# Minibinder edits against a Planctomycetia sigma 54 modulation protein / S30EA ribosomal protein

Target sequence: MSISITDRGGLLSNQLRQLAERRLLFALSRFDSRIVGIDLVVTDENGPRGGIDKACRLSVYLRHANDVVISDKDADIAVCITRAAERAGRAVSRTIERSRSFDRLRPVLVESNTESSIADD

Starting binder sequence: NEEKEREYEEILRLYRILQKMYKEYVERRKIATSDEEKEEVEEKIKQLYEELQYMEELLKELEKQ

All structures and binding changes described here were computed from modelled complexes, and none was measured.

## I11->T, R13->A and E51->P

Together, I11->T, R13->A and E51->P were predicted to be severely damaging. In the parent, here the starting binder, I11 packed against target Q15 and L19, R13 paired with target D76, and E51 formed salt bridges to target R22 and R23. The mutant could not be placed reliably. Lost charge pairs, a smaller hydrophobic surface and a proline in the binder's second helix could all have contributed.

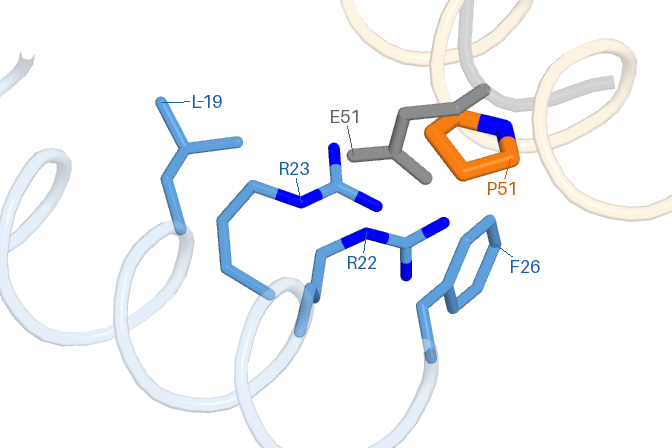
E51->P, laid onto the parent's pose near target R22 and R23, with the old side chain gray, the new one orange and target residues blue. The close-ups each come from a single predicted structure, whose polar contacts are dashed; some don't hold up in repeat predictions, and the text doesn't count them.

## L18->Q

The single edit L18->Q was predicted to be highly damaging. L18, in the binder's first helix, had rested against target R23, and with glutamine no dependable pose emerged. Arginine has a hydrocarbon stem beneath its charged tip, which a polar amide probably covered less well than leucine.

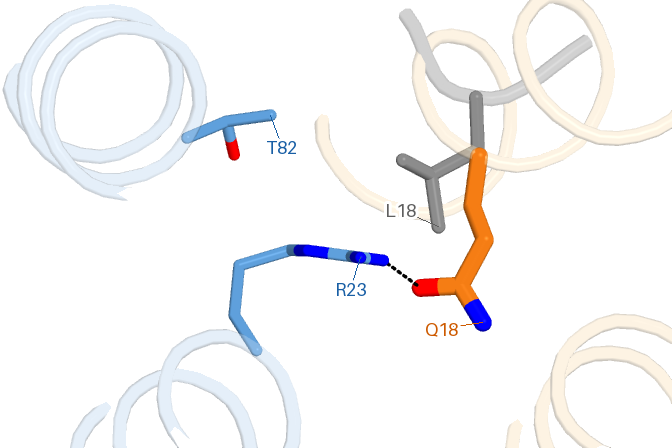
L18->Q beside target R23 and T82.

## L58->M

Binding was predicted to suffer from the damaging edit L58->M. Late in the binder's second helix, L58 had contacted target Q15 and L19. Methionine is also hydrophobic, but its flexible chain may have held this end less firmly. The mutant's placement was too uncertain to confirm this.

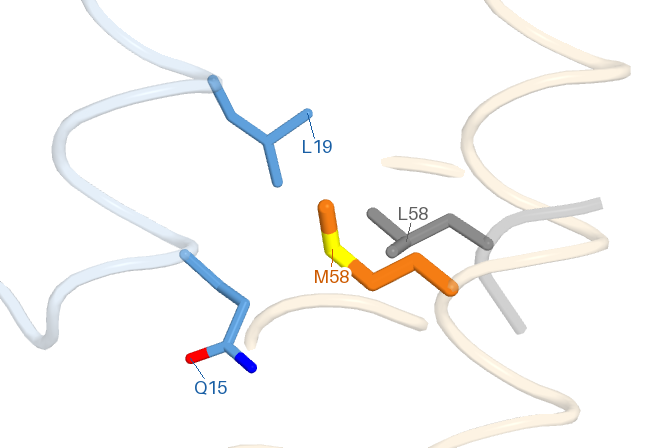
L58->M with target Q15 and L19.

## L14->R, Q47->E and M55->N

The combination of L14->R, Q47->E and M55->N was predicted to be very damaging. Binder L14 had packed on target L19, M55 had grazed the same leucine, and Q47 had lain against target F26. Each edit brought charge or polarity to a hydrophobic surface, a plausible reason why the mutant had no trustworthy pose, although their effects could not be separated.

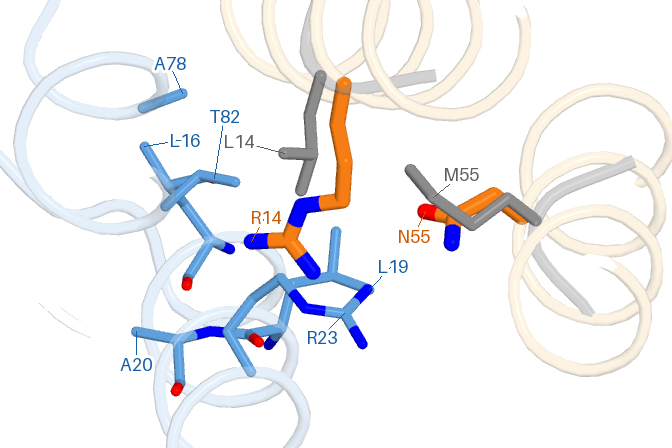
L14->R and M55->N, laid onto the parent's pose near target L16, L19 and R23.

## L18->Y

L18->Y was predicted to be damaging. The tyrosine left target R23, packed on target T82 and hydrogen-bonded to target E86, while binder E7 gained contact with target L16. However, binder I11 and L14 lost target L19, and binder E51 stopped packing on target R23. The bulky ring apparently made its new bond at the expense of neighbouring packing.

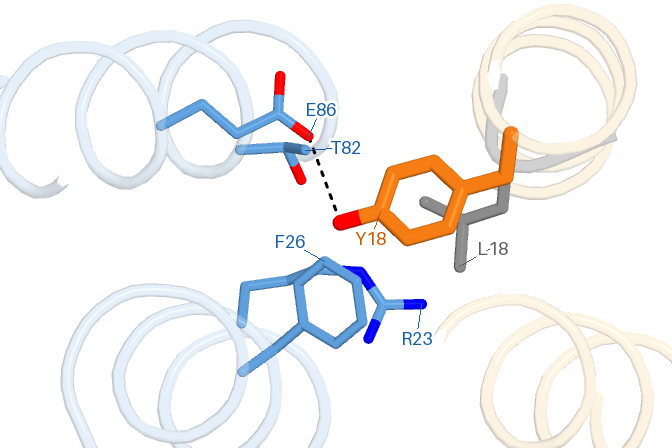
L18->Y among target R23, F26, T82 and E86.

## E51->Y

A strongly damaging effect was predicted for E51->Y. Binder E51 had paired with target R22 and R23, and the mutant had no well-defined placement. Tyrosine can stack against arginine but cannot balance its charge, so the result suggested that this site favored an acid.

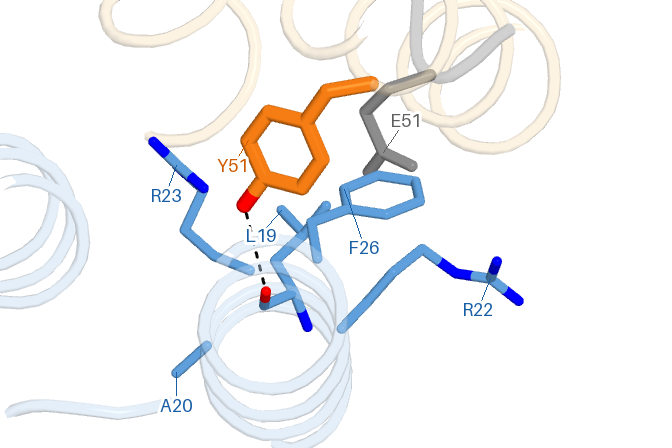
E51->Y near target L19, R22 and R23.

## E7->I

Near the binder's N terminus, E7->I was predicted to be damaging. Both glutamate and isoleucine packed against target Q15, so the contacts did not explain the decline. The parent was retained.

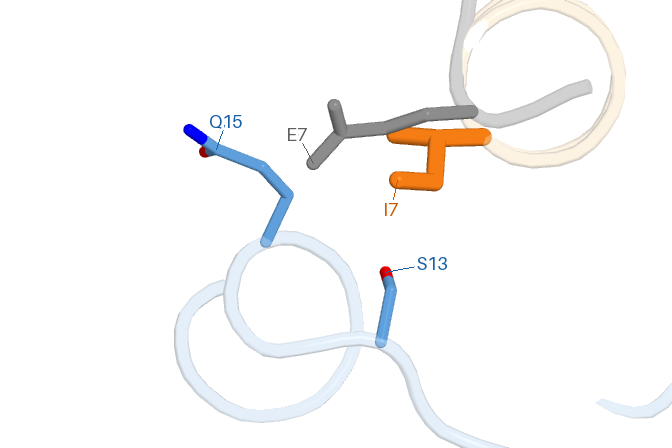
E7->I next to target S13 and Q15.

## M21->N, E51->D and L58->Y

Made together, M21->N, E51->D and L58->Y were predicted to be severely damaging. In the parent, M21 lay against target E86, E51 engaged target R22 and R23, and L58 met target Q15 and L19. The edits shortened the first two side chains and put a hydroxyl-bearing ring at the third position. Without a reliable pose, the loss could not be traced to any one of them.

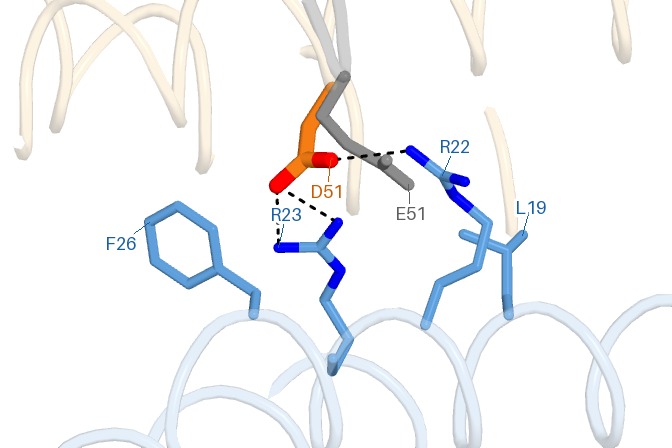
E51->D with target L19, R22, R23 and F26.

## L58->F

L58->F was predicted to be highly advantageous, and the mutant became the parent. Unlike the leucine, which had touched target Q15 and L19, F58 made no persistent target contact. Instead the binder shifted: its Y25 reached target F26 and E86, and its E7 hydrogen-bonded to target Q15. Packing was lost between binder I11 and target L19, binder E51 and target R23, and binder Y54 and target R22. The rigid ring may have acted indirectly, by changing how the helices sat on the target.

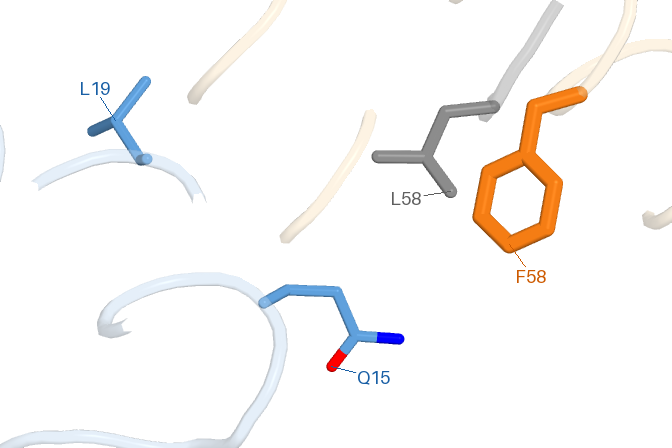
L58->F near target Q15 and L19.

## L14->F, E40->F and Y54->L

The set L14->F, E40->F and Y54->L was predicted to be advantageous and was carried forward. In the shifted parent, L14 had touched target Q15, L16 and L19. F14 gave up Q15 but extended to target R23 and A78, spanning two target helices. Binder F40 replaced a salt bridge to target R30 with packing, and neither residue at binder position 54 held a lasting contact.

The hydrogen bond from binder E7 to target Q15 disappeared, as did the contact of binder Y25 with target E86. Broader burial of F14 was a plausible source of the gain, but it was not tested alone.

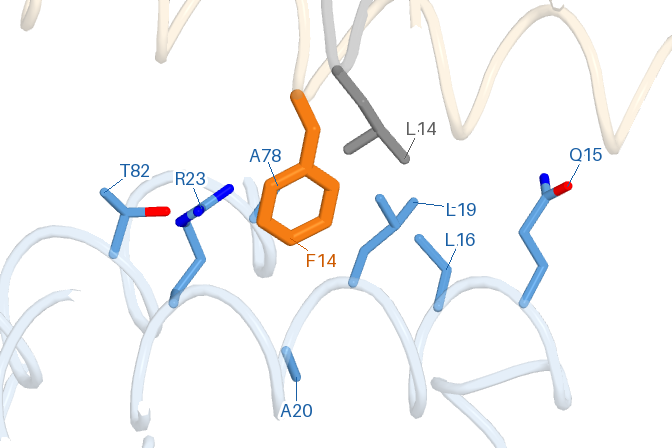
L14->F among target L16, L19, R23 and A78.

## R13->Q, F14->R and Q47->M

R13->Q, F14->R and Q47->M were jointly predicted to be very damaging. The binder adopted a different pose, in which R14 paired with target D67 and packed on target Y61, and M47 met target V36 and R63 in place of F26. Binder Q13 did not keep the arginine's link to target D76. As in the earlier mutant containing R14, a charge facing target L19 may have disfavored the original site, though other edits accompanied it both times.

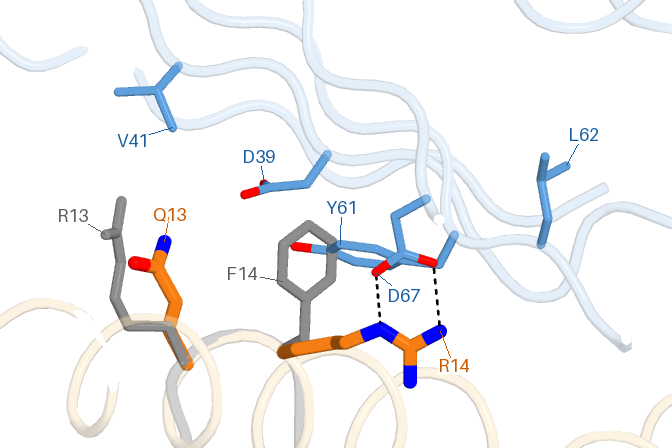
F14->R and R13->Q, with the old binder laid onto the new pose near target Y61 and D67.

## E10->G, R13->S and Q47->M

An advantageous outcome was predicted for E10->G, R13->S and Q47->M, and all three entered the parent. Binder E10 had hydrogen-bonded to target S13 and Q15 and packed on target L16, whereas G10 only brushed target L16 and A78. Binder S13 exchanged the salt bridge to target D76 for a hydrogen bond, and M47 kept the contact with target F26.

Binder E7 now hydrogen-bonded to target S13, and binder I11 regained target L19. Smaller side chains may have let the first helix settle closer, while methionine offered F26 a less polar partner.

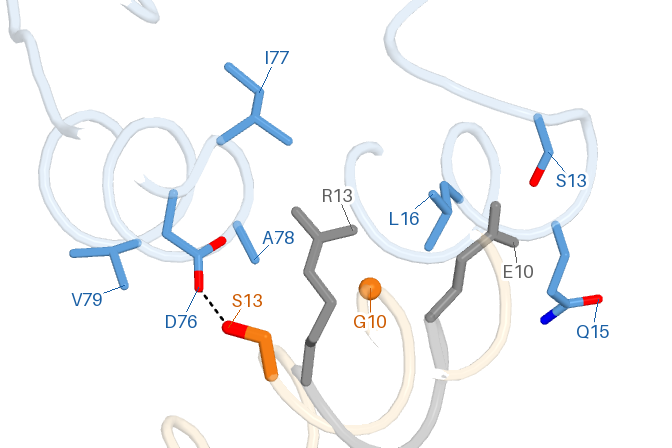
R13->S and E10->G near target S13, L16, D76 and A78.

## E51->D

On its own, E51->D was predicted to be advantageous, so it was kept. In this parent, E51 packed on target R22 but formed a salt bridge only with target R23. D51 paired with both arginines, while binder L54 gained target R22 and binder F58 gained target L19. The shorter acid seemed to draw the second helix inward. Its earlier appearance in a damaging mutant had involved other edits and a different parent.

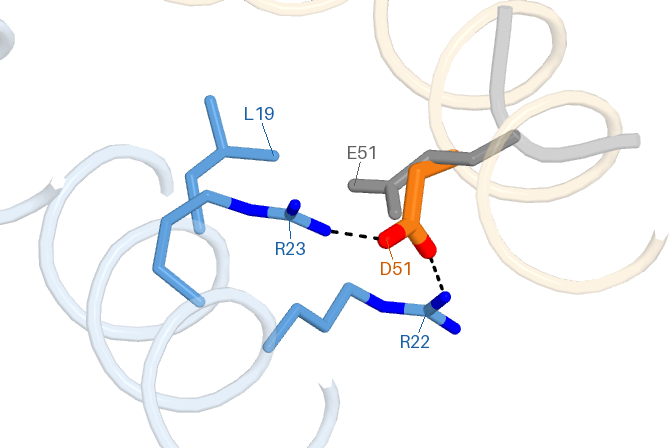
E51->D with target L19, R22 and R23.

## L48->W

L48->W was predicted to be strongly damaging. Binder L48 had packed against target F26, which the tryptophan hardly reached. Binder I11 also lost target Q15. A new salt bridge from binder E50 to target R22, and separation of binder K44 from the like-charged target R30, did not compensate. The indole was probably too large for the space beside F26.

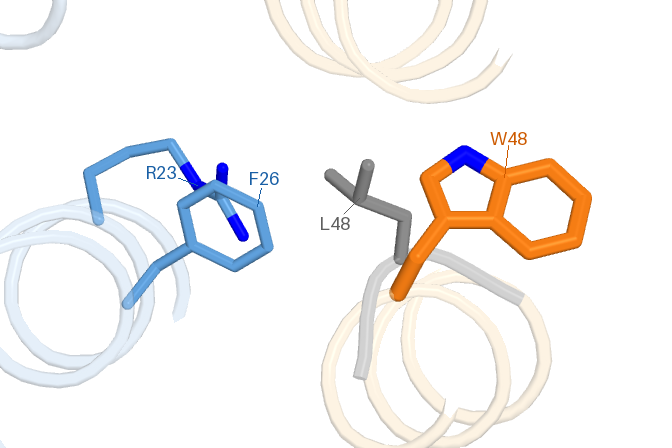
L48->W beside target R23 and F26.

## L18->I

The conservative edit L18->I was predicted to be tolerated, leaving binding about level, and it was not carried forward. Isoleucine still packed on target R23, although binder D51 no longer packed on target R22. Taken with the glutamine and tyrosine mutants, this pointed to a preference for a medium-sized aliphatic side chain.

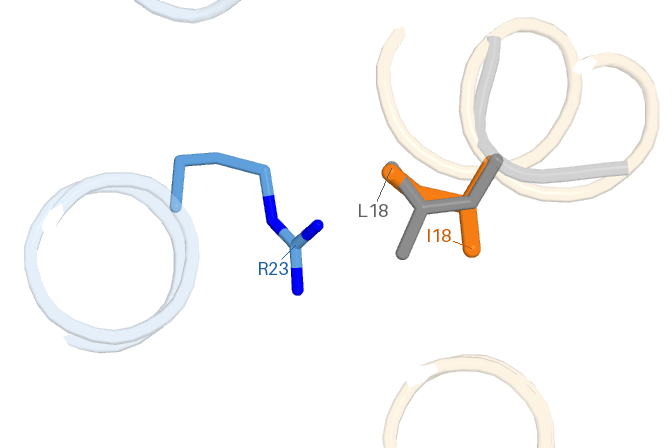
L18->I against target R23.

## K44->L, L48->F and L54->M

In combination, K44->L, L48->F and L54->M were predicted to be severely damaging. Despite lying near the positive target R30, binder K44 had packed on target F26 and hydrogen-bonded to its backbone. Binder L48 had also contacted F26, and L54 had contacted target R22. No credible pose was found for the mutant. Leucine could not supply the lysine's hydrogen bond, and a ring at position 48 may again have crowded the site.

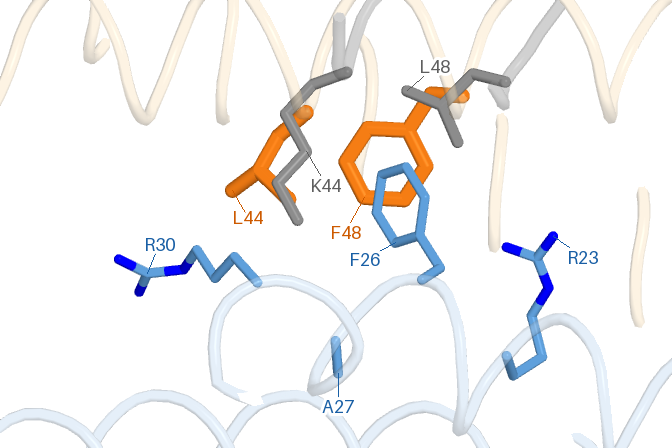
K44->L and L48->F near target F26, A27 and R30.

## K44->E, L54->W and M55->S

A large, damaging change was predicted for K44->E, L54->W and M55->S. Binder E44 still packed on target F26 and removed the like-charge pairing with target R30, but lost the backbone hydrogen bond. W54 spread from target R22 onto Q18 and L19, whereas S55 kept little of the methionine's packing on L19. Binder F58 lost target L19, and binder I11 lost target Q15. The wider reach of tryptophan evidently did not offset these losses.

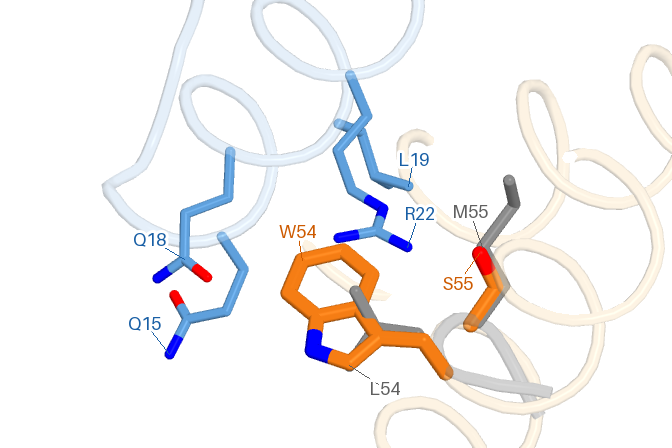
L54->W and M55->S near target Q18, L19 and R22.

## I11->D, M21->Q and D51->Y

I11->D, M21->Q and D51->Y were predicted to be highly damaging as a group. In the parent, I11 covered target Q15, L16 and L19, M21 touched target F26 and E86, and D51 paired with target R22 and R23. The mutant's position on the target was unresolved. Added polarity at hydrophobic contacts and removal of the acid were both plausible causes, the latter consistent with E51->Y.

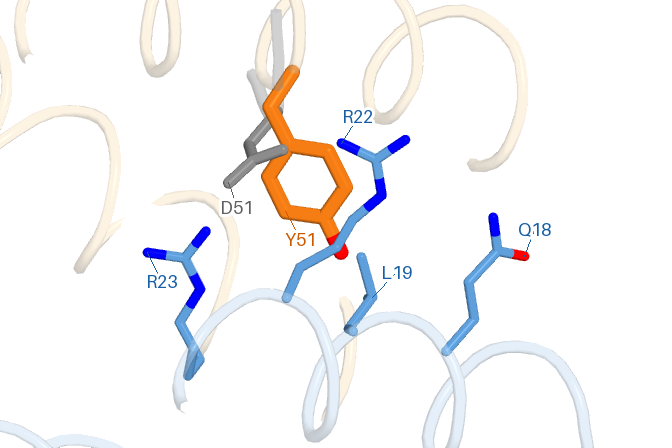
D51->Y, laid onto the parent's pose near target R22 and R23.

## The final design

The best design carried E10->G, R13->S, L14->F, E40->F, Q47->M, E51->D, Y54->L and L58->F. It was predicted to bind far better than the starting binder, and its interface was modelled with confidence.

Final binder sequence: NEEKEREYEGILSFYRILQKMYKEYVERRKIATSDEEKEFVEEKIKMLYEDLQLMEEFLKELEKQ

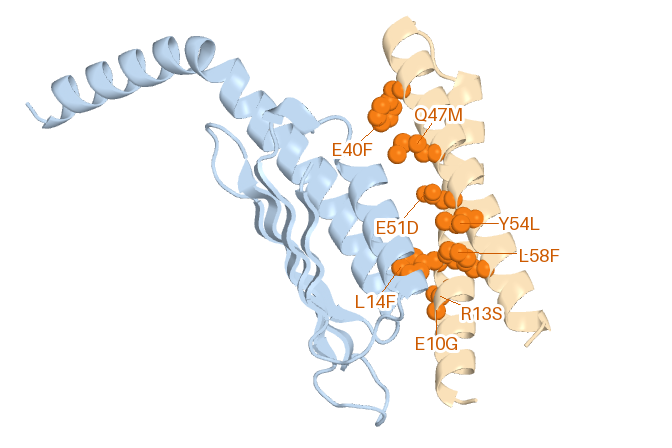
The whole final complex, with the target pale blue, the binder pale orange and side chains that differ from the start as orange spheres.

## What the predictions favor against this target

The predictions favored hydrophobic cover for target L16, L19 and F26, with an acid facing target R22 and R23. Binder I11, F14, M55 and F58 surrounded L19, and I17 lay against target A78, V79 and T82. Binder M21, Y25, K44, M47 and L48 enclosed F26, with F40 on the nearby target R30.

Single edits gave the clearest preferences: phenylalanine at binder position 58, aspartate at 51 in the later parent, leucine or isoleucine at 18, leucine over tryptophan at 48, and glutamate over isoleucine at 7. Support for G10, S13, F14, F40, M47 and L54 in the binder came only from combined edits, as did the case for keeping K44 and its hydrogen bond to the target backbone.

The predictions argued against removing the acid at binder position 51 or placing bulky rings at 18 or 48. They also disfavored a polar side chain at 18 and, less directly, at 11, 14, 21 and 55. A new hydrogen bond or salt bridge did not improve predicted binding when it came at the cost of packing on target L19 or F26.